A leucine on one of the target's strands lay at the heart of this site, where three side chains of the starting binder met it. The target was an Actinomyces protein of the pyridoxamine 5'-phosphate oxidase family, possibly a single domain of it, and the binder was a helical miniprotein of 83 residues. All structures and binding effects described here were computed estimates that only experiment could confirm.

Target sequence: MTIPSAITPGTIDVESVLPTVPTLLGPGRRVLLTTVGPDGAPHTQPVLMLADAENRCGYASLLTKATSSKVAHVRSHSRVTLAGSTPQPCWGRFSIEAKARVVEVPQALGGPSVVRIEFELLSARVWVIYSSAPRDNEVFEIPVA

Starting binder sequence: GPTADEILARLDRFFAAQLEATKTDDPGLEYIRRQYVLYFAELAEIRRLAAAGDLAEAERVLREAERERPQVLRAIREDWKND

The two are predicted to dock like this:
């Protein structure tokens, strides 16, 4: 992983470069999903995001194999976290808390082997990394909708 | 620079090539593949830009899609295999 240069203080308005949730979770974004297994243990894996099926603000989704362990985890415990790196121009990391549910897809299209996981987004945070002093890295809460 | 017709023809060839190169007999993976192709908003944006005569921007967005979309489609297949 290449660590890019952080934002230089005093030359840019940090809030003007903060990402939005659609830029963090839009179709094709590769992020980390953490689910809770049956023993209460966290399980983290990379996933590939897709847009909400109805294009609602504050929602996101993905498609996945129905037999995947993340599907079983979501069915037993709905609270999850989505995390990853912010896209340019922001230099940072994000974490999104969500409530997830498994939604069936029409069998004629994908058969029983595919499900959708729908995420109702609850909160979003961005950790911004600065390249030069004196400013410390900062945490921002951004709107989910 | 390219005309609107040339940009749209290049877009059509790229889209057809991606559909063919990622074709699969697995109905689940085929469904997922098609959903990502349908949600690549750049296709609609490129057509809109070309129709509006904004040819430099249409070409820029097309080059971006040509670079990024194969990587996403490859990731879909790899995730399916490893899931």

That leucine was L63, and it was touched by Y31, I32 and Q35 from the binder's second helix. The same helix placed Y36 against target L48 and Y39 against target P27. The binder's fourth helix supplied V72, I76, D79 and W80, and the chain ended with D83 beside target K70. Each round introduced two mutations into the working design, the best binder found up to that point.

Round 1 introduced Q35F and Y36F, and binding afterwards was predicted to be far weaker. Binder Q35 had rested on target L63, while Y36 had covered target L48, M49 and L50 and hydrogen-bonded to the L48 backbone. Phenylalanine keeps the ring but lacks the hydroxyl, so the loss of that bond may have contributed. The variant could not be placed reliably on the target, leaving its new contacts unknown, and it was dropped.

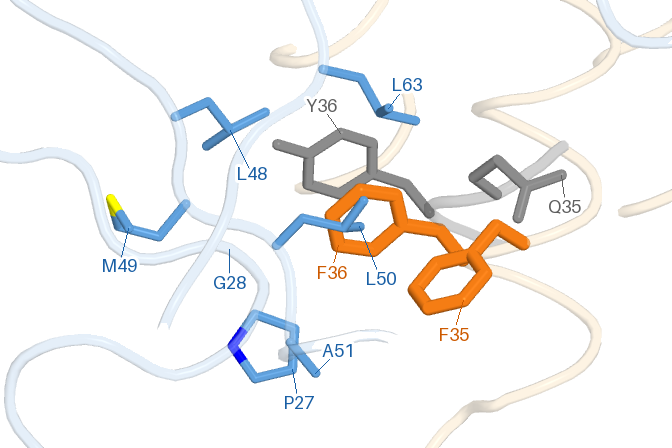
Y36F and Q35F near target L48, M49, L50 and L63, with old side chains in gray, new ones in orange and target residues in blue. In every panel, a dashed line is a polar contact in that particular model; the description keeps to bonds found in a majority of the models.

In round 2, Q35R with I76P was computed to be highly unfavorable for binding, and no dependable binding mode emerged. Arginine brought a charge to a position that had faced target L63. Proline replaced an isoleucine that had leaned on target L48, and because it has no backbone NH to donate, it may also have distorted the fourth helix.

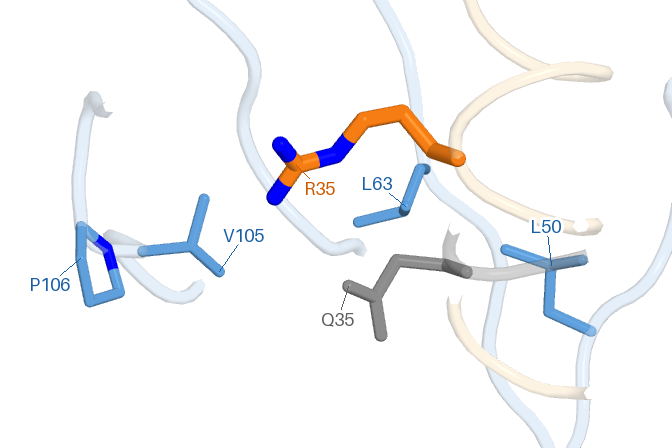
Q35R beside target L50, L63 and V105.

Following Y31F and I76K in round 3, the modelled complex was less stable. Binder F31 still touched target L63 and V114 but lost the tyrosine's reach to V105, L109 and G110. K76 stayed on target L48 and added a hydrogen bond to the L63 backbone, while binder Y36 and R69 gained backbone bonds to target L63 and G28, respectively. The extra bonds apparently did not make up for the reduced packing or for a charge beside a leucine, and neither mutation was kept.

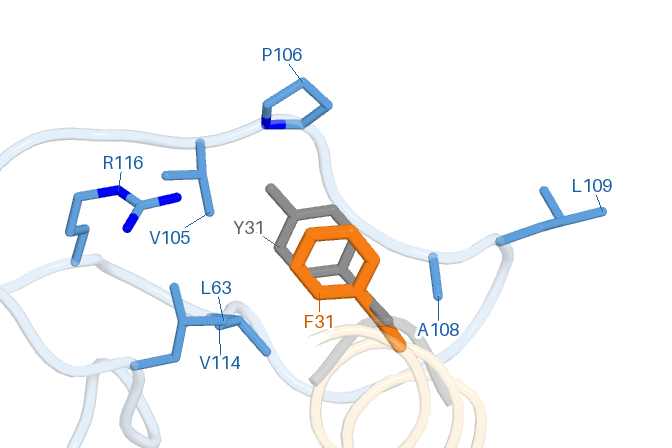
Y31F among target L63, V105, L109 and V114.

The round 4 pair, Y31H and I32V, greatly weakened predicted binding. Binder Y31 had spread across a largely nonpolar patch of the target, and I32 had fitted against target L63, T64 and V114. Histidine is smaller and more polar than tyrosine, and valine is a carbon short of isoleucine. Together they plausibly left this area underfilled, although there was no trustworthy complex to inspect.

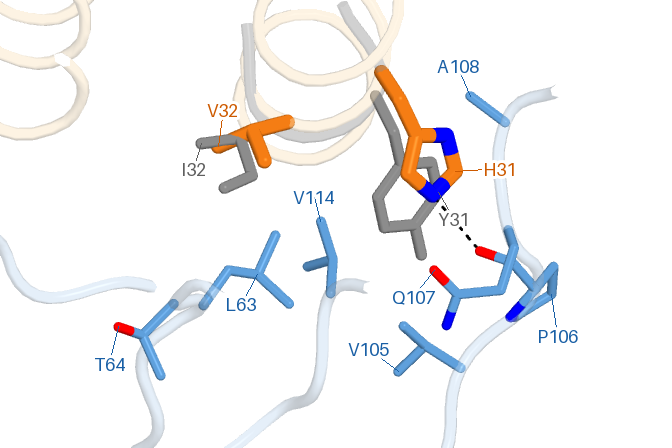
Y31H and I32V near target L63, T64, V105 and V114.

Round 5 evaluated I76Y and D83H, and this binder was expected to bind far more weakly than the working design. Binder D83 had formed a salt bridge with target K70 and hydrogen bonds with T64, K65 and S68. Histidine removed the negative side chain from that network, while tyrosine put a bulky ring where isoleucine had met target L48. Either could explain why the binder found no well-defined position.

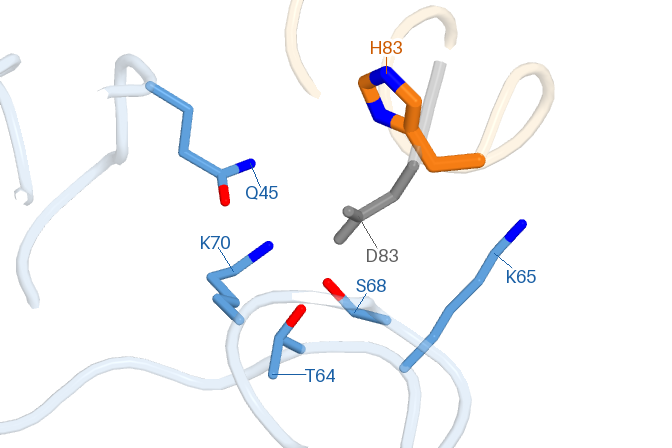
D83H with target T64, K65, S68 and K70.

Predicted binding after Q35F and D83Q, in round 6, was much weaker, again without a credible arrangement of the two chains. Glutamine can form hydrogen bonds, but it cannot replace aspartate in a salt bridge with target K70. That was a reasonable suspect, though the simultaneous move to a large ring beside target L63 prevented a firm assignment.

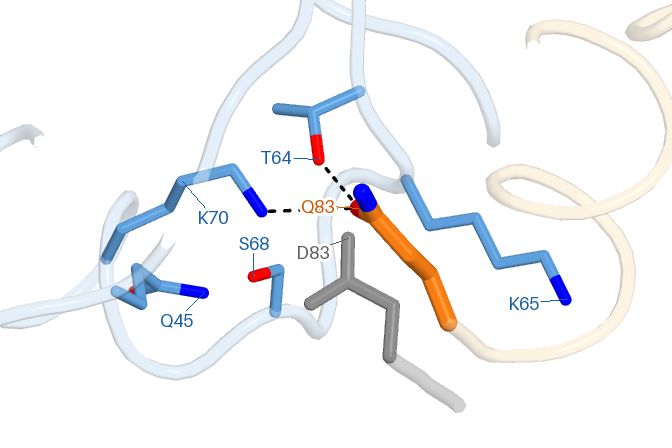
D83Q alongside target Q45, T64, S68 and K70.

In round 7, Y36D with D79R was predicted to be very unfavorable for binding, and the placement of the binder became uncertain. Aspartate offered a short, charged side chain to the nonpolar target residues L48, M49 and L50, which the tyrosine had covered. Binder D79 had paired with target R30, so arginine there would be expected to turn attraction into repulsion.

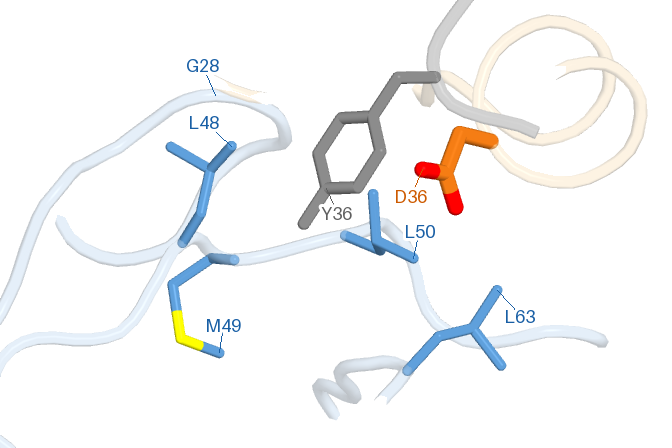
Y36D near target L48, M49, L50 and L63.

Following Q35K and Y36E in round 8, the computed complex was far less stable and its geometry was unresolved. Both mutations put charges against the target's leucines, L63 for binder position 35 and L48 and L50 for position 36. Burying a charge means stripping away its water, and these hydrocarbon side chains probably offered little in return. The starting binder remained the working design.

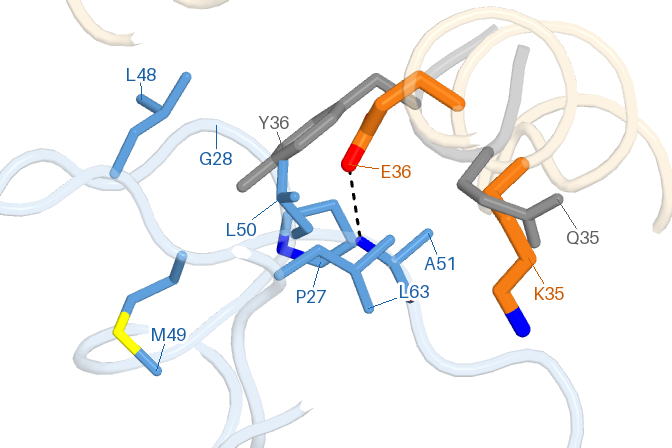
Y36E and Q35K facing target L48, L50 and L63.

Round 9 brought Y39S and binder R48I, which together strengthened predicted binding. S39 kept the tyrosine's contact with target P27 but gave up L50. Binder position 48, in the third helix, had no lasting target contact before or after. Elsewhere, binder R69 gained a hydrogen bond to the target P27 backbone, and V72 left target L48. The smaller serine may have let the binder settle differently, but neither mutation was tested alone. Both entered the working design.

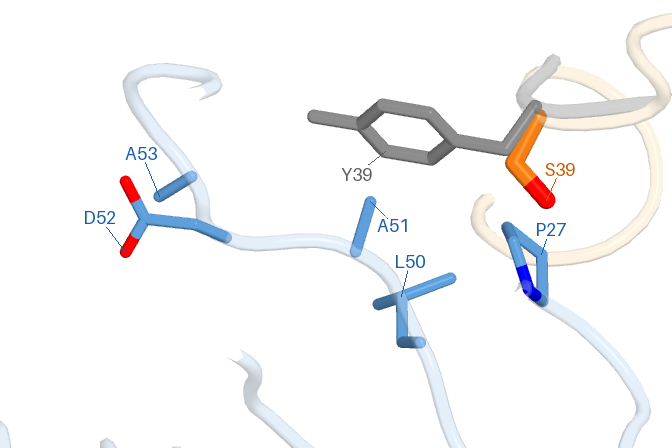
Y39S next to target P27 and L50.

Round 10 evaluated G1M and binder R63D, and this variant was predicted to bind more strongly than the working design. Neither the chain's first residue nor position 63 in the fourth helix held a steady contact with the target, before or after. The charge reversal might have altered the binder's overall electrostatics, but the contacts did not explain the gain. Both mutations were carried forward.

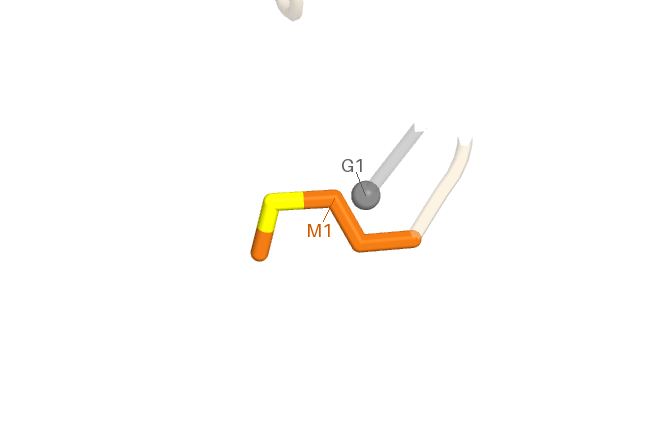
G1M, with no target residue close enough to be drawn.

Binding after I32N and Y36I, in round 11, was computed to be far weaker, with no convincing fit to the target. By then binder Y36 was hydrogen-bonded to the backbones of both target L48 and L63. Isoleucine is hydrophobic but has neither a ring nor a hydroxyl, and asparagine put a polar amide where I32 had met target L63 and V114. Either mismatch could have loosened the second helix's hold, and the pair was discarded.

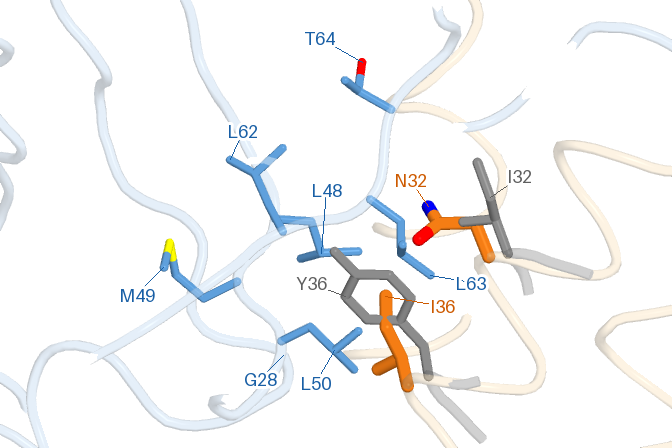
Y36I and I32N near target L48, L50, L63 and T64.

In round 12, A41P with L43Y was modelled as favorable for binding. Both positions lay in the binder's third helix and made no persistent target contact in either form, yet binder Y36 now also nestled against target L63. Proline is often well tolerated at the start of a helix, and here it may have steadied the turn leading out of the second helix. Any such effect would have been indirect and could not be separated from L43Y. Both joined the working design.

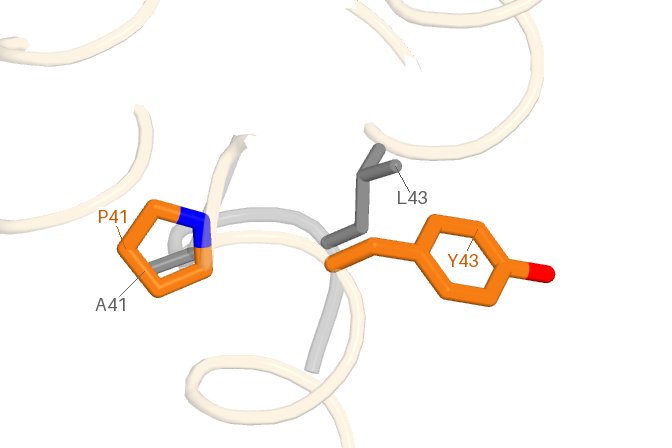
A41P and L43Y, with no target residue near enough to appear.

Following Y31F and R69A in round 13, the complex was predicted to be less stable. This time binder F31 kept all the tyrosine's current partners, target V105, L109, G110 and V114. A69, however, could not make the arginine's hydrogen bond to the target P27 backbone. Binder Y36 also lost its packing on target L63, V72 left target G28, and D83 lost its bond to target T64. These losses suggested a role for R69, without clearing Y31F, and the variant was set aside.

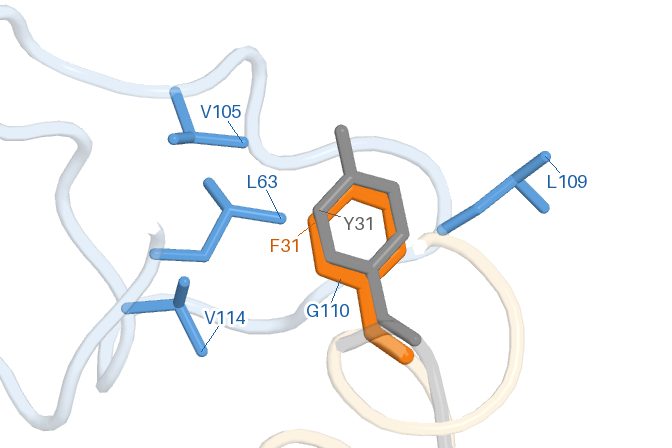
Y31F against target V105, L109, G110 and V114.

The round 14 mutations, Q35F and W80D, sharply weakened computed binding. Binder F35 touched target L50 as well as L63, so a ring could be accommodated there. D80, in contrast, lost the tryptophan's packing on target K65 and V114 and its backbone hydrogen bond to K65. Binder D26 picked up a salt bridge with K65, but Y36, R69 and V72 each lost a contact. Removing the broad indole ring seemed the likelier cause, although every variant containing Q35F had fared badly.

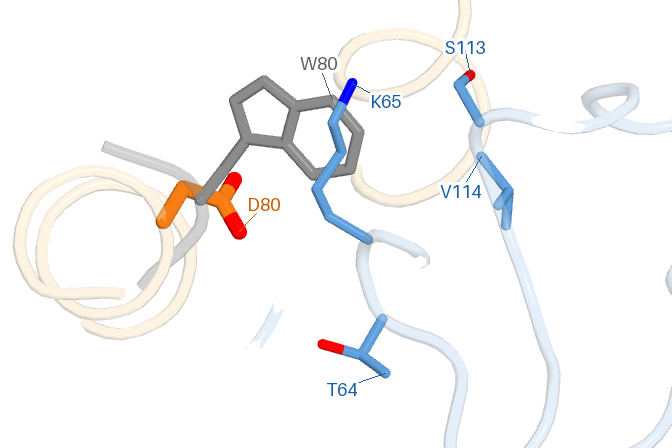
W80D beside target T64, K65, S113 and V114.

Round 15 evaluated I76T and D83N, and this binder was expected to bind much more weakly than the working design. Binder D83 was by now hydrogen-bonded to target Q45 and T64 and still paired with K70. Asparagine preserved its shape without its charge, while threonine offered target L48 less nonpolar surface than isoleucine had. No reliable complex was obtained, so the two effects could not be told apart.

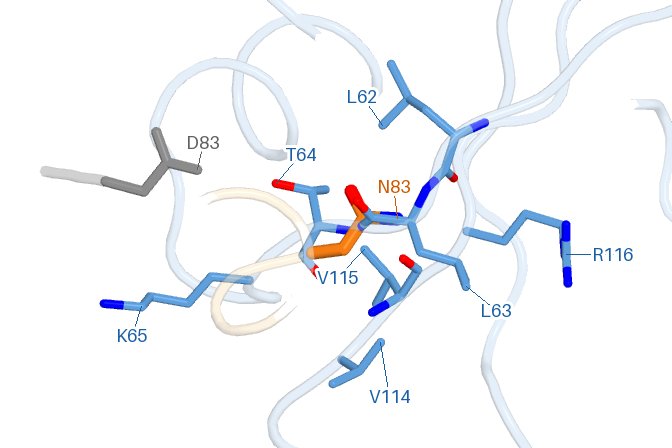
D83N, with the variant laid onto the earlier design's pose, near target L63, T64, K65 and V114.

Predicted binding after I32L and D83S, in round 16, was weaker. Binder L32 held on to target L63 and T64 but no longer reached V114. S83 still lay against target K65 and S68, without the salt bridge to K70 or the hydrogen bonds to Q45 and T64. Binder V72 shifted from target G28 to L48, and Y36 lost its packing on target L63. Both mutated positions had shed contacts, which probably accounted for the decline.

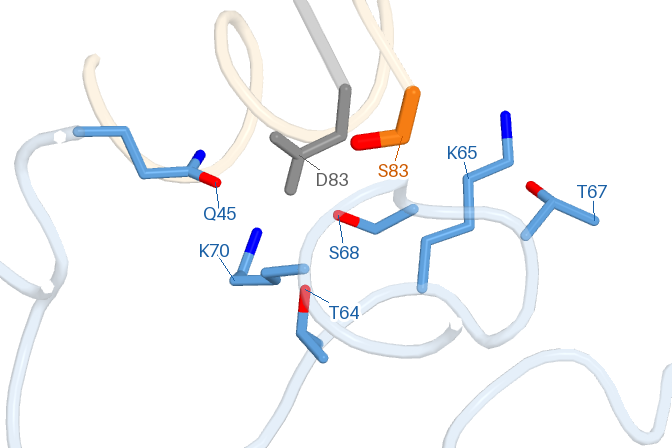
D83S among target Q45, T64, K65, S68 and K70.

In round 17, F40N with D83E was computed to be unfavorable for binding. Binder F40, in a loop, had only grazed target P27, and N40 made no lasting contact. E83 kept the K70 salt bridge and the T64 hydrogen bond and gained a backbone bond to target K65, but lost Q45 and the packing on K65 and S68. Binder Y36 traded target L63 for G28, and I76 came off target L48. The longer acid may have nudged the binder out of position, or the loop may have needed its phenylalanine. Neither mutation was kept.

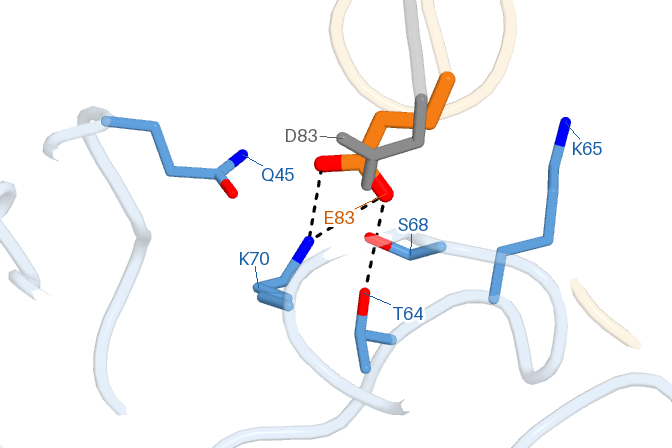
D83E near target Q45, T64, K65 and K70.

The best design overall was therefore the one from round 12, carrying G1M, Y39S, A41P, L43Y, R48I and R63D. It had a confidently modelled interface and was predicted to bind far better than the starting binder, even though only one of its mutated positions, 39, touched the target.

Final binder sequence: MPTADEILARLDRFFAAQLEATKTDDPGLEYIRRQYVLSFPEYAEIRILAAAGDLAEAERVLDEAERERPQVLRAIREDWKND

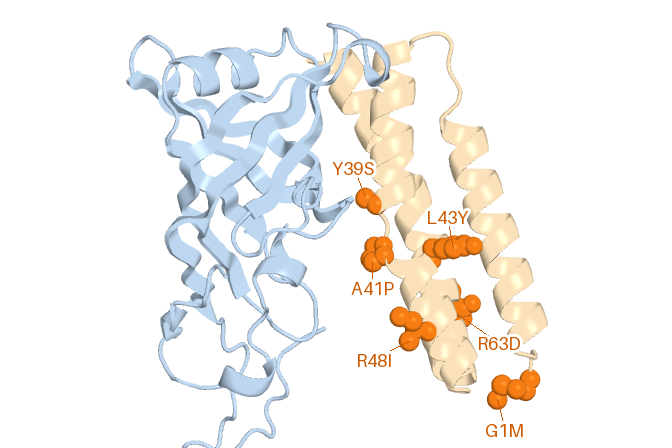
The whole final complex, with the target in pale blue, the binder in pale orange and the side chains that differ from the start as orange spheres.

Because mutations always came in pairs, the preferences at single positions remained inferences. The predictions favored a largely nonpolar center, with binder Y36 covering target L48, M49, L50 and L63 and hydrogen-bonding to the backbone. Around it they favored tyrosine at binder position 31 for target V105, L109, G110 and V114, isoleucine at 32 and 76, neutral glutamine at 35, and tryptophan at 80 against target K65 and V114. A small serine sufficed at 39.

At the rim, the predictions favored binder R69 reaching the target P27 backbone, D79 opposite target R30, and a short acid, D83, linking target Q45, T64 and K70. They argued against charges facing the target's leucines, smaller or more polar replacements for the central packing residues, proline within the fourth helix, and neutralizing or reversing the two acids. The predicted gains came from leaving these anchors intact and changing the edge of the interface and the scaffold behind it.